Interviewer: The target is an HPr family phosphocarrier protein from Eubacteriales. What are the two starting sequences?

Designer: The target chain is: MKEYTYQVKNELGMHARPAGMFVKLAKQSQSVIEIQKGDKKVNVSRLLAVMGMGIRQGDTITLTVDGPDEEQVFPEVQKVCDEIL
The starting binder, a 94-residue minibinder, is: EEFEFDLDDLDAEARKLVVRRLEEAIRAIEKALDDGASRAESYAKARRLYRSLSSRGKSSRVAKIFKFLFDASDGRDPRVFRDDFYFIKYYLLA

Co-folded model of the target and the binder:
């Protein structure tokens, strides 16, 4: 299991575009990708659930990747955070 | 409180209905922006088009999706939530 904690920089927060990029990674992966904010933890394959978490600029979130291909998937998850969020 | 259903759970009929309603909302927002309407006016026009959706059976799920999308977009720039609507439309058509 790989874990990445990130502070959101995007003024629009977790809107449809970044949420959709995580969904795409999850659907192409054999790993479970989850996003957590406080007590809320959501599988990122569920687009509307991710958008509904209320993730905004300045929020701290944690992405976890757990599965047989986690080593290949985890850098892509970090890249979406670093480049889009 | 918690959003428990997924776009992937929609049957073919519900998916087509959501796409059609998204197209109508997008068109209304774009027309309001072209007419020079304020951000609030653009949102209000789009929301009025979907206000009559009521929850019954499977149509209840579609109504909940639009309530969520409009609630999540409240107070935001209408161009941002129009772009989100475009993204969701193409997600469903893929």
């Amino acid at each position: 299991m790989k874990e990445y904690t990130y502070q959101v920089k995007n003024e629009l927060g977790m809107h449809a575009r970044p949420a959709g990029m995580f969904v795409k990674l999850a659907k192409q992966s054999q790993s479970v990708i989850e996003i957590q904010k406080g007590d809320k933890k959501v599988n990122v394959s569920r687009l509307l659930a991710v958008m509904g978490m209320g993730i905004r600029q300045g929020d701290t979130i944690t992405l976890t990747v757990d599965g047989p291909d986690e080593e290949q998937v985890f850098p892509e998850v970090q890249k979406v955070c670093d480049e889009i969020l | 409180e918690e959003f428990e259903f997924d776009l992937d759970d929609l049957d073919a009929e519900a998916r087509k209905l959501v796409v059609r309603r998204l197209e109508e909302a997008i068109r209304a927002i774009e027309k309001a922006l072209d007419d020079g309407a304020s951000r609030a006016e653009s949102y209000a026009k789009a929301r009025r088009l979907y206000r009559s959706l009521s929850s019954r059976g499977k149509s209840s799920r579609v109504a909940k999706i639009f309530k969520f999308l409009f609630d999540a977009s409240d107070g935001r720039d209408p161009r941002v939530f129009r772009d989100d609507f475009y993204f969701i439309k193409y997600y469903l058509l893929a």
Everything said here about structure or binding comes from computer prediction; none of it has been measured.

Interviewer: Round one is D6E, in a loop near the binder's start. What does D6 do beforehand, and what does the longer acid change?

Designer: D6 packs against the target's R46. With E6 in its place, the design ranks level with the incumbent, so the starting design stays. E6 still lies against R46 and now forms a salt bridge with it, plus hydrogen bonds to the target's backbone at L47, L48 and A49. Elsewhere, the binder's I65 loses its packing on the target's L48, which may offset part of that gain. Either acid can plausibly serve beside a positive arginine.

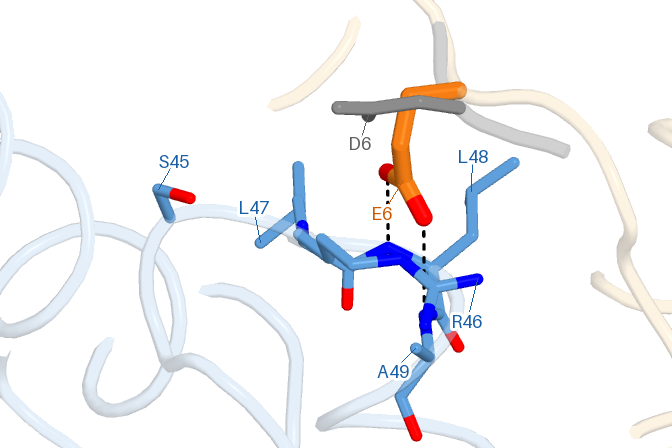
Close-up of D6E, with the old side chain in gray, the new one in orange and the target's S45, R46, L47, L48 and A49 in blue. Throughout, dashed lines are the polar contacts of just the one model drawn; the text goes by what most predictions agree on, which may be fewer bonds.

Interviewer: Round two is Y50I, on the binder's second helix. Is that residue at the interface?

Designer: No, Y50 has no steady contact with the target. Even so, the substitution scores above the incumbent and is carried forward. I50 doesn't touch the target either, and the binder's D84 even loses a hydrogen bond to the target's H15. The contacts don't explain the gain.

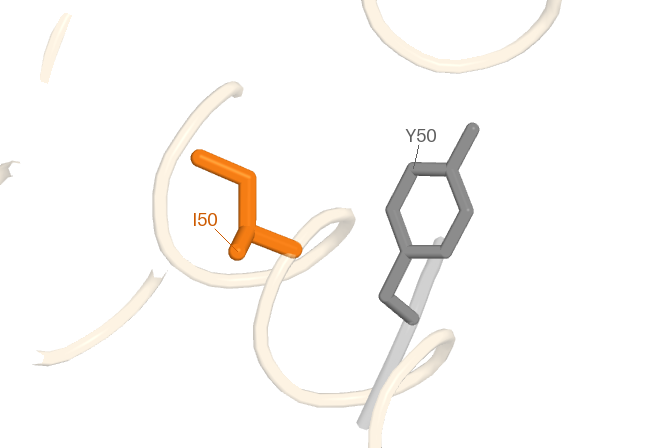
Close-up of Y50I, with the old binder laid onto the new pose and no target residue close enough to be drawn.

Interviewer: Round three pairs F5I, in the first loop, with F87M, on the fourth helix. What is at stake?

Designer: Mostly F87, which packs on the target's A16, G20 and L47; F5 only grazes R46. The pair underperforms the incumbent in silico and is dropped. M87 keeps A16 and picks up R17, but loses G20 and L47, while I5 makes only a light touch on L48. Losing a broad aromatic surface at 87 may be part of the reason, though the two substitutions can't be separated here.

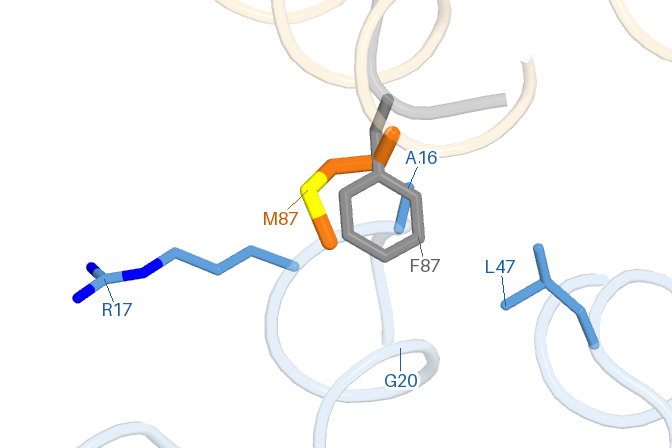
Close-up of F87M, with the target's A16, R17, G20 and L47.

Interviewer: Round four is I65Y, on the third helix. What does the isoleucine offer, and does a tyrosine fit?

Designer: I65 packs on the target's L48. Y65 ranks far lower than the incumbent, and the prediction no longer settles on a trustworthy placement for the binder, so its contacts can't be read. The larger, more polar side chain may simply not suit this greasy spot.

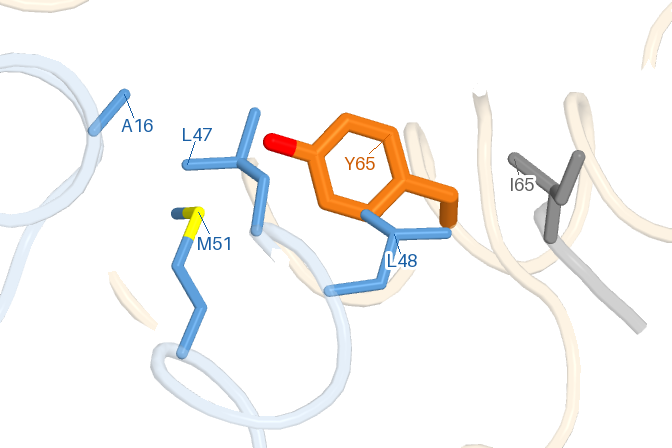
Close-up of I65Y, with the target's A16, L47, L48 and M51.

Interviewer: Round five is E4D, which shortens an acid in the first loop. Does the length matter?

Designer: E4 makes only a faint contact with the target's R46. The shorter version comes out on a par with the incumbent, which stays. D4 has no steady contact of its own, although the neighboring F3 gains a hydrogen bond from its backbone to R46. With so little contact to begin with, there is probably little to lose.

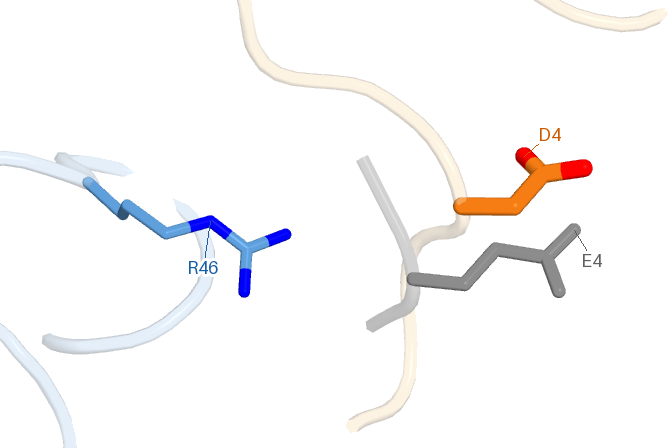
Close-up of E4D, with the target's R46.

Interviewer: Round six joins two substitutions, F3I + A72I: one in the first loop, one on the third helix. What do the old residues touch?

Designer: F3 packs on the target's L48, while A72 reaches nothing steadily. Together the substitutions score far above the incumbent, and both are kept. I3 still packs on L48 and adds a backbone hydrogen bond to R46; I72 now packs on M51. The extra greasy bulk at 72 probably helps, since alanine is too small to do much there, but no variant tells us how the credit divides.

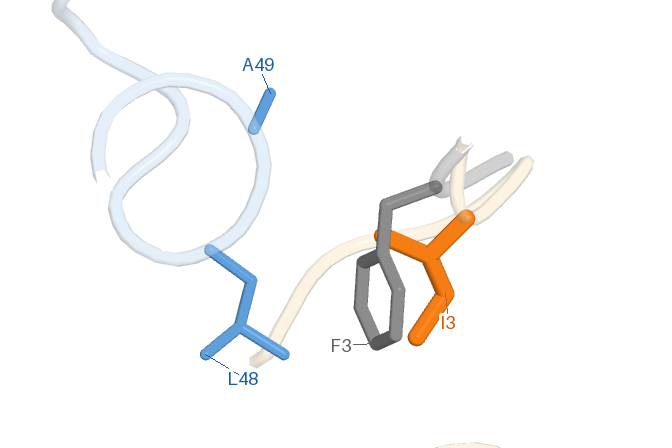
Close-up of F3I, with the target's L48 and A49.

Interviewer: Round seven is F5Y + Y91M. Y91 sits on the fourth helix; what would it give up?

Designer: Y91 packs on the target's V23 and L47 and hydrogen-bonds to K27, whereas F5 only brushes R46. The modelled interaction gets weaker, and the incumbent holds. M91 still covers V23 and L47 and adds G20, but methionine has no hydroxyl to replace the bond to K27. That loss is a likely contributor, not a proven one, because position 5 changes too and the backbone bond from I3 to R46 also disappears.

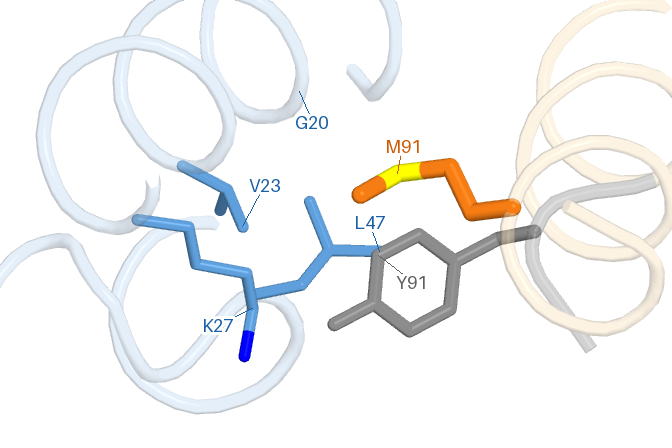
Close-up of Y91M, with the target's G20, V23, K27 and L47.

Interviewer: Round eight is L7F + I88E, a larger greasy residue in the first loop and an acid on the fourth helix. What are they replacing?

Designer: L7 packs on the target's L48, and I88 on its M51. The pair falls far below the incumbent, with no dependable placement of the binder left to examine. A charge facing M51 is a plausible culprit, but this round alone can't say which substitution does the harm.

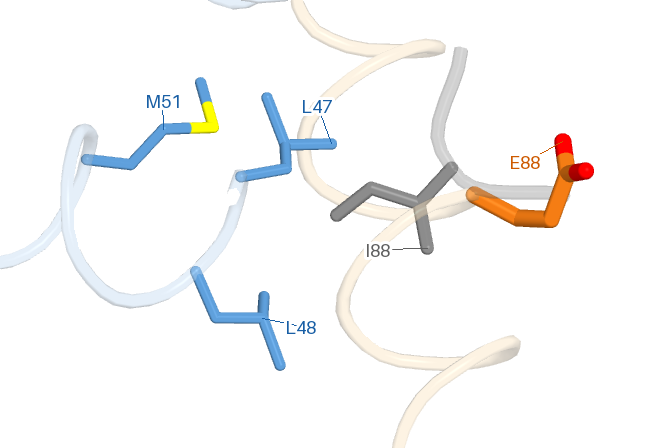
Close-up of I88E, with the target's L47, L48 and M51.

Interviewer: Round nine takes position 7 alone, with L7G. What happens when the side chain is removed?

Designer: The leucine's packing on L48 is what's at risk. L7G ranks far lower than the incumbent and is set aside. G7 hardly meets L48, and the whole binder shifts: D6 gains a salt bridge with R46, but D8 loses its own with the target's K27, and I3 lets go of both L48 and R46. Glycine has no side chain to fill the space, which likely loosens this end of the interface.

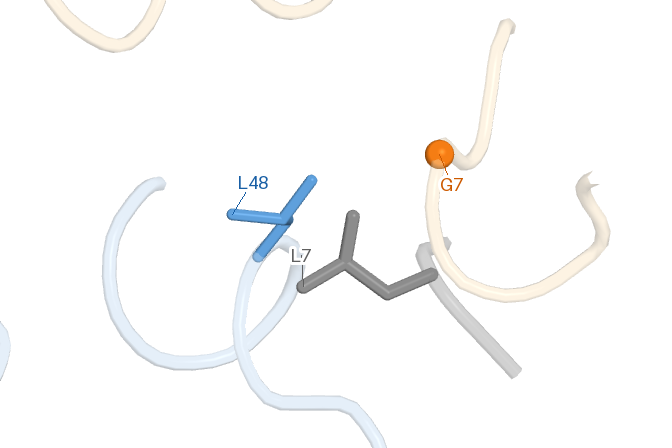
Close-up of L7G, with the old binder laid onto the new pose and the target's L48.

Interviewer: Round ten returns to position 6 with D6I, a greasy residue for an acid. What does D6 hold by now?

Designer: In the incumbent it packs on the target's R46 and L48 and hydrogen-bonds to the backbone of L47, L48 and A49. The isoleucine version is heavily outperformed by the incumbent. I6 keeps only a light touch on L48. Other acids partly step in, with D8 forming a salt bridge to R46, yet the prediction still drops. Isoleucine can offer neither the charge nor the hydrogen bonds, the likeliest reason.

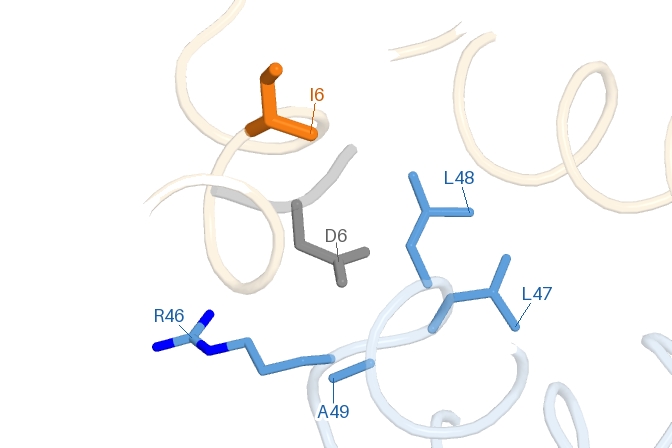
Close-up of D6I, with the target's R46, L47, L48 and A49.

Interviewer: Round eleven is I88K, so position 88 gets a positive charge, this time by itself. Where does the lysine go?

Designer: It leaves I88's place on M51 and packs on the target's A16 instead, as the binder shifts. The score lands far below the incumbent's. D84 loses its packing on M51 as well. A charged side chain is probably a poor substitute for a greasy one beside methionine.

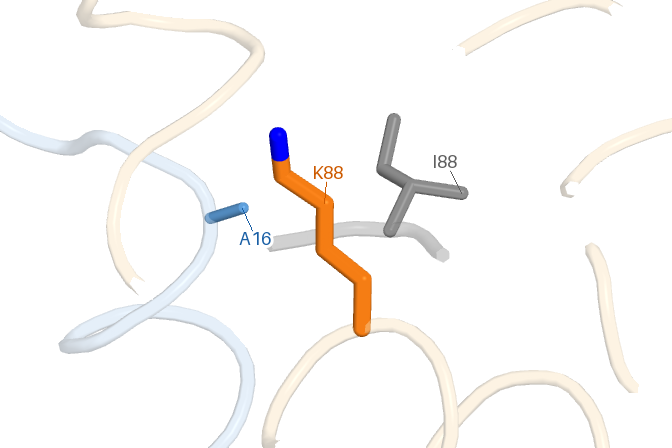
Close-up of I88K, with the old binder laid onto the new pose and the target's A16.

Interviewer: Round twelve is D84V, on the fourth helix. Valine is close to aspartate in size, so what is being tested?

Designer: Polarity, in effect. D84 hydrogen-bonds to the backbone of the target's A16 and packs on A16 and M51. D84V ranks far below the incumbent, which remains in place. V84 still packs on both residues, but it can't make the hydrogen bond, and that is the simplest explanation. Packing by D6, I72 and V80 on the target is lost too.

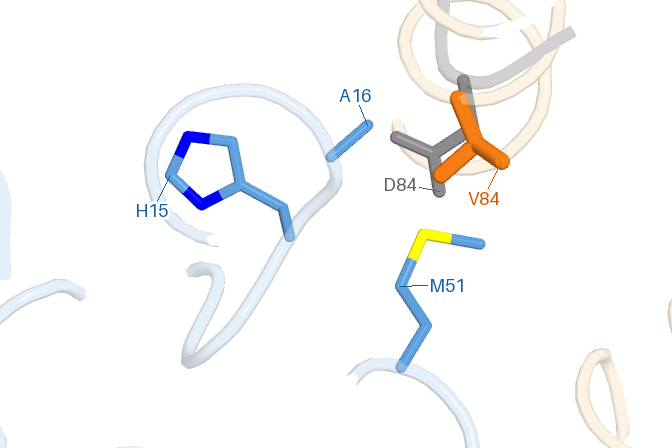
Close-up of D84V, with the target's H15, A16 and M51.

Interviewer: Round thirteen, D84E, keeps the acid and lengthens it. Is that enough?

Designer: Not quite: it scores below the incumbent, though the drop is smaller than valine's. E84 retains the hydrogen bond to A16's backbone and the packing on A16, but loses M51. I72 comes off M51 too, and I3 loses its bond to R46. The extra length may fit less well here.

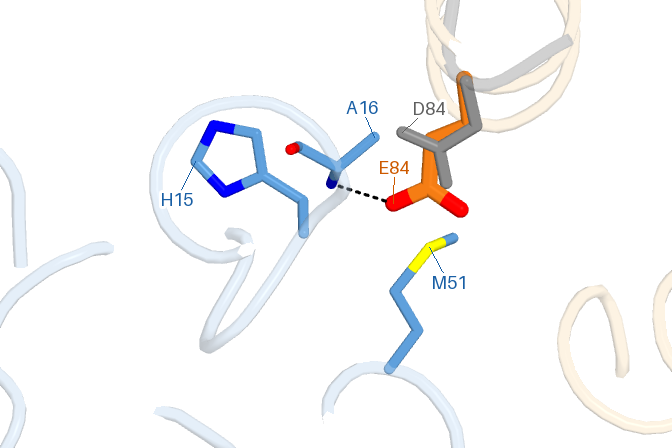
Close-up of D84E, with the target's H15, A16 and M51.

Interviewer: Round fourteen goes back to position 7 with L7Y. Can an aromatic ring cover L48 as leucine does?

Designer: The modelled interaction becomes much weaker, so leucine stays. Y7 makes only marginal contact with L48. I65 packs there instead and D84 gains a bond to H15, but D84 loses M51 and F87 loses L47. Tyrosine's bulk and polarity both seem ill suited to the spot.

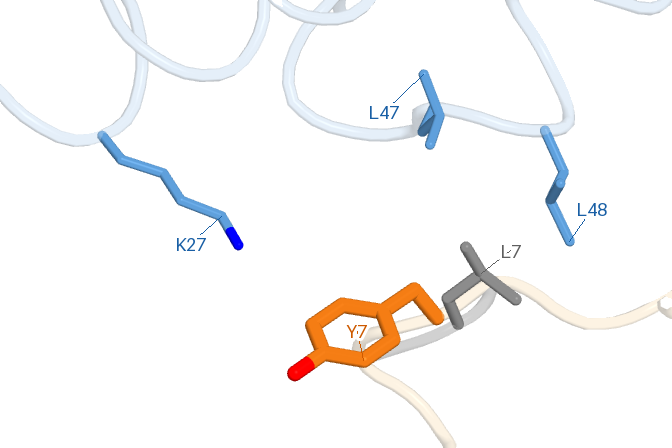
Close-up of L7Y, with the target's K27, L47 and L48.

Interviewer: Round fifteen is L7W, larger still but less polar. Does that rescue the aromatic?

Designer: No, it also ranks far lower than the incumbent. W7 packs on the target's L47 rather than L48, while D84 and F87 lose the same contacts as with tyrosine. Size looks like the shared problem for the two rings.

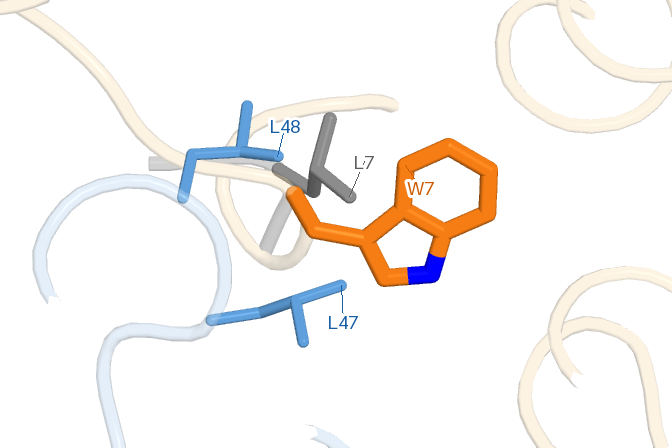
Close-up of L7W, with the target's L47 and L48.

Interviewer: Round sixteen is E1Q, at the very start of the binder. What does a neutral side chain change?

Designer: E1 has no steady contact with the target. The glutamine version outperforms the incumbent in silico and replaces it. Q1 lightly touches the target's K40 and G52, while F87 loses its packing on L47. Contacts this slight don't really account for the improvement.

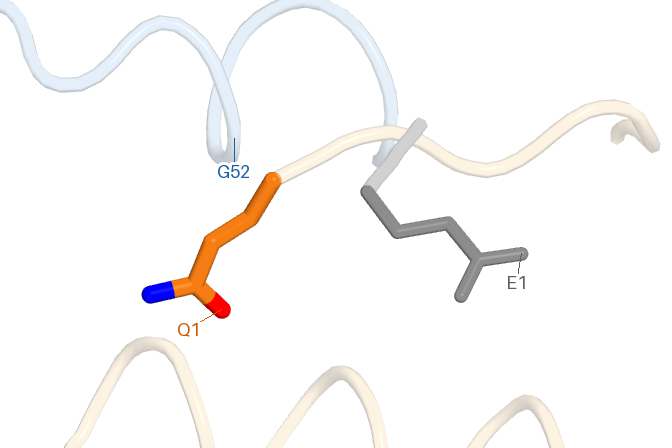
Close-up of E1Q, with the target's G52.

Interviewer: Which design finishes on top?

Designer: The one from round sixteen, carrying E1Q, F3I, Y50I and A72I. It ranks far higher than the starting design, with a confidently predicted interface. Its sequence is: QEIEFDLDDLDAEARKLVVRRLEEAIRAIEKALDDGASRAESYAKARRLIRSLSSRGKSSRVAKIFKFLFDISDGRDPRVFRDDFYFIKYYLLA

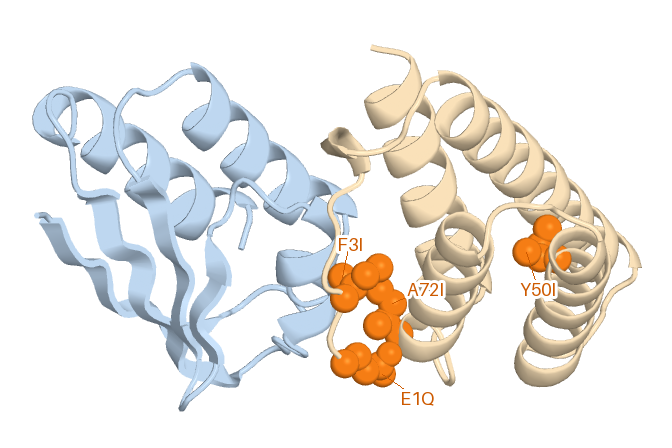
The whole final complex, with the target in pale blue, the binder in pale orange and the side chains that differ from the start as orange spheres.

Interviewer: What does this target want from a binder?

Designer: The predictions favor greasy side chains over the target's L47, L48 and M51, with acids placed at particular spots around them. Position 7 wants leucine: glycine, tyrosine and tryptophan each fail there alone. Position 88 wants a greasy residue such as isoleucine, and lysine is clearly worse. Position 65 favors isoleucine over tyrosine. Isoleucines at 3 and 72 look good as a pair, their shares unknown.

Position 6 needs an acid near R46; aspartate and glutamate rank alike, but isoleucine does badly. Position 84 needs aspartate specifically, for both its hydrogen bond to A16 and its fit. F87 and Y91 seem worth keeping, though each was replaced only alongside a change at position 5. D8 with K27, and R76 with the backbone of L12, are modelled contacts that no substitution tests directly.

So avoid charge at 88, oversized rings at 7 and the loss of the acids at 6 and 84. The gains at 1 and 50 are worth keeping, but they come without a clear explanation.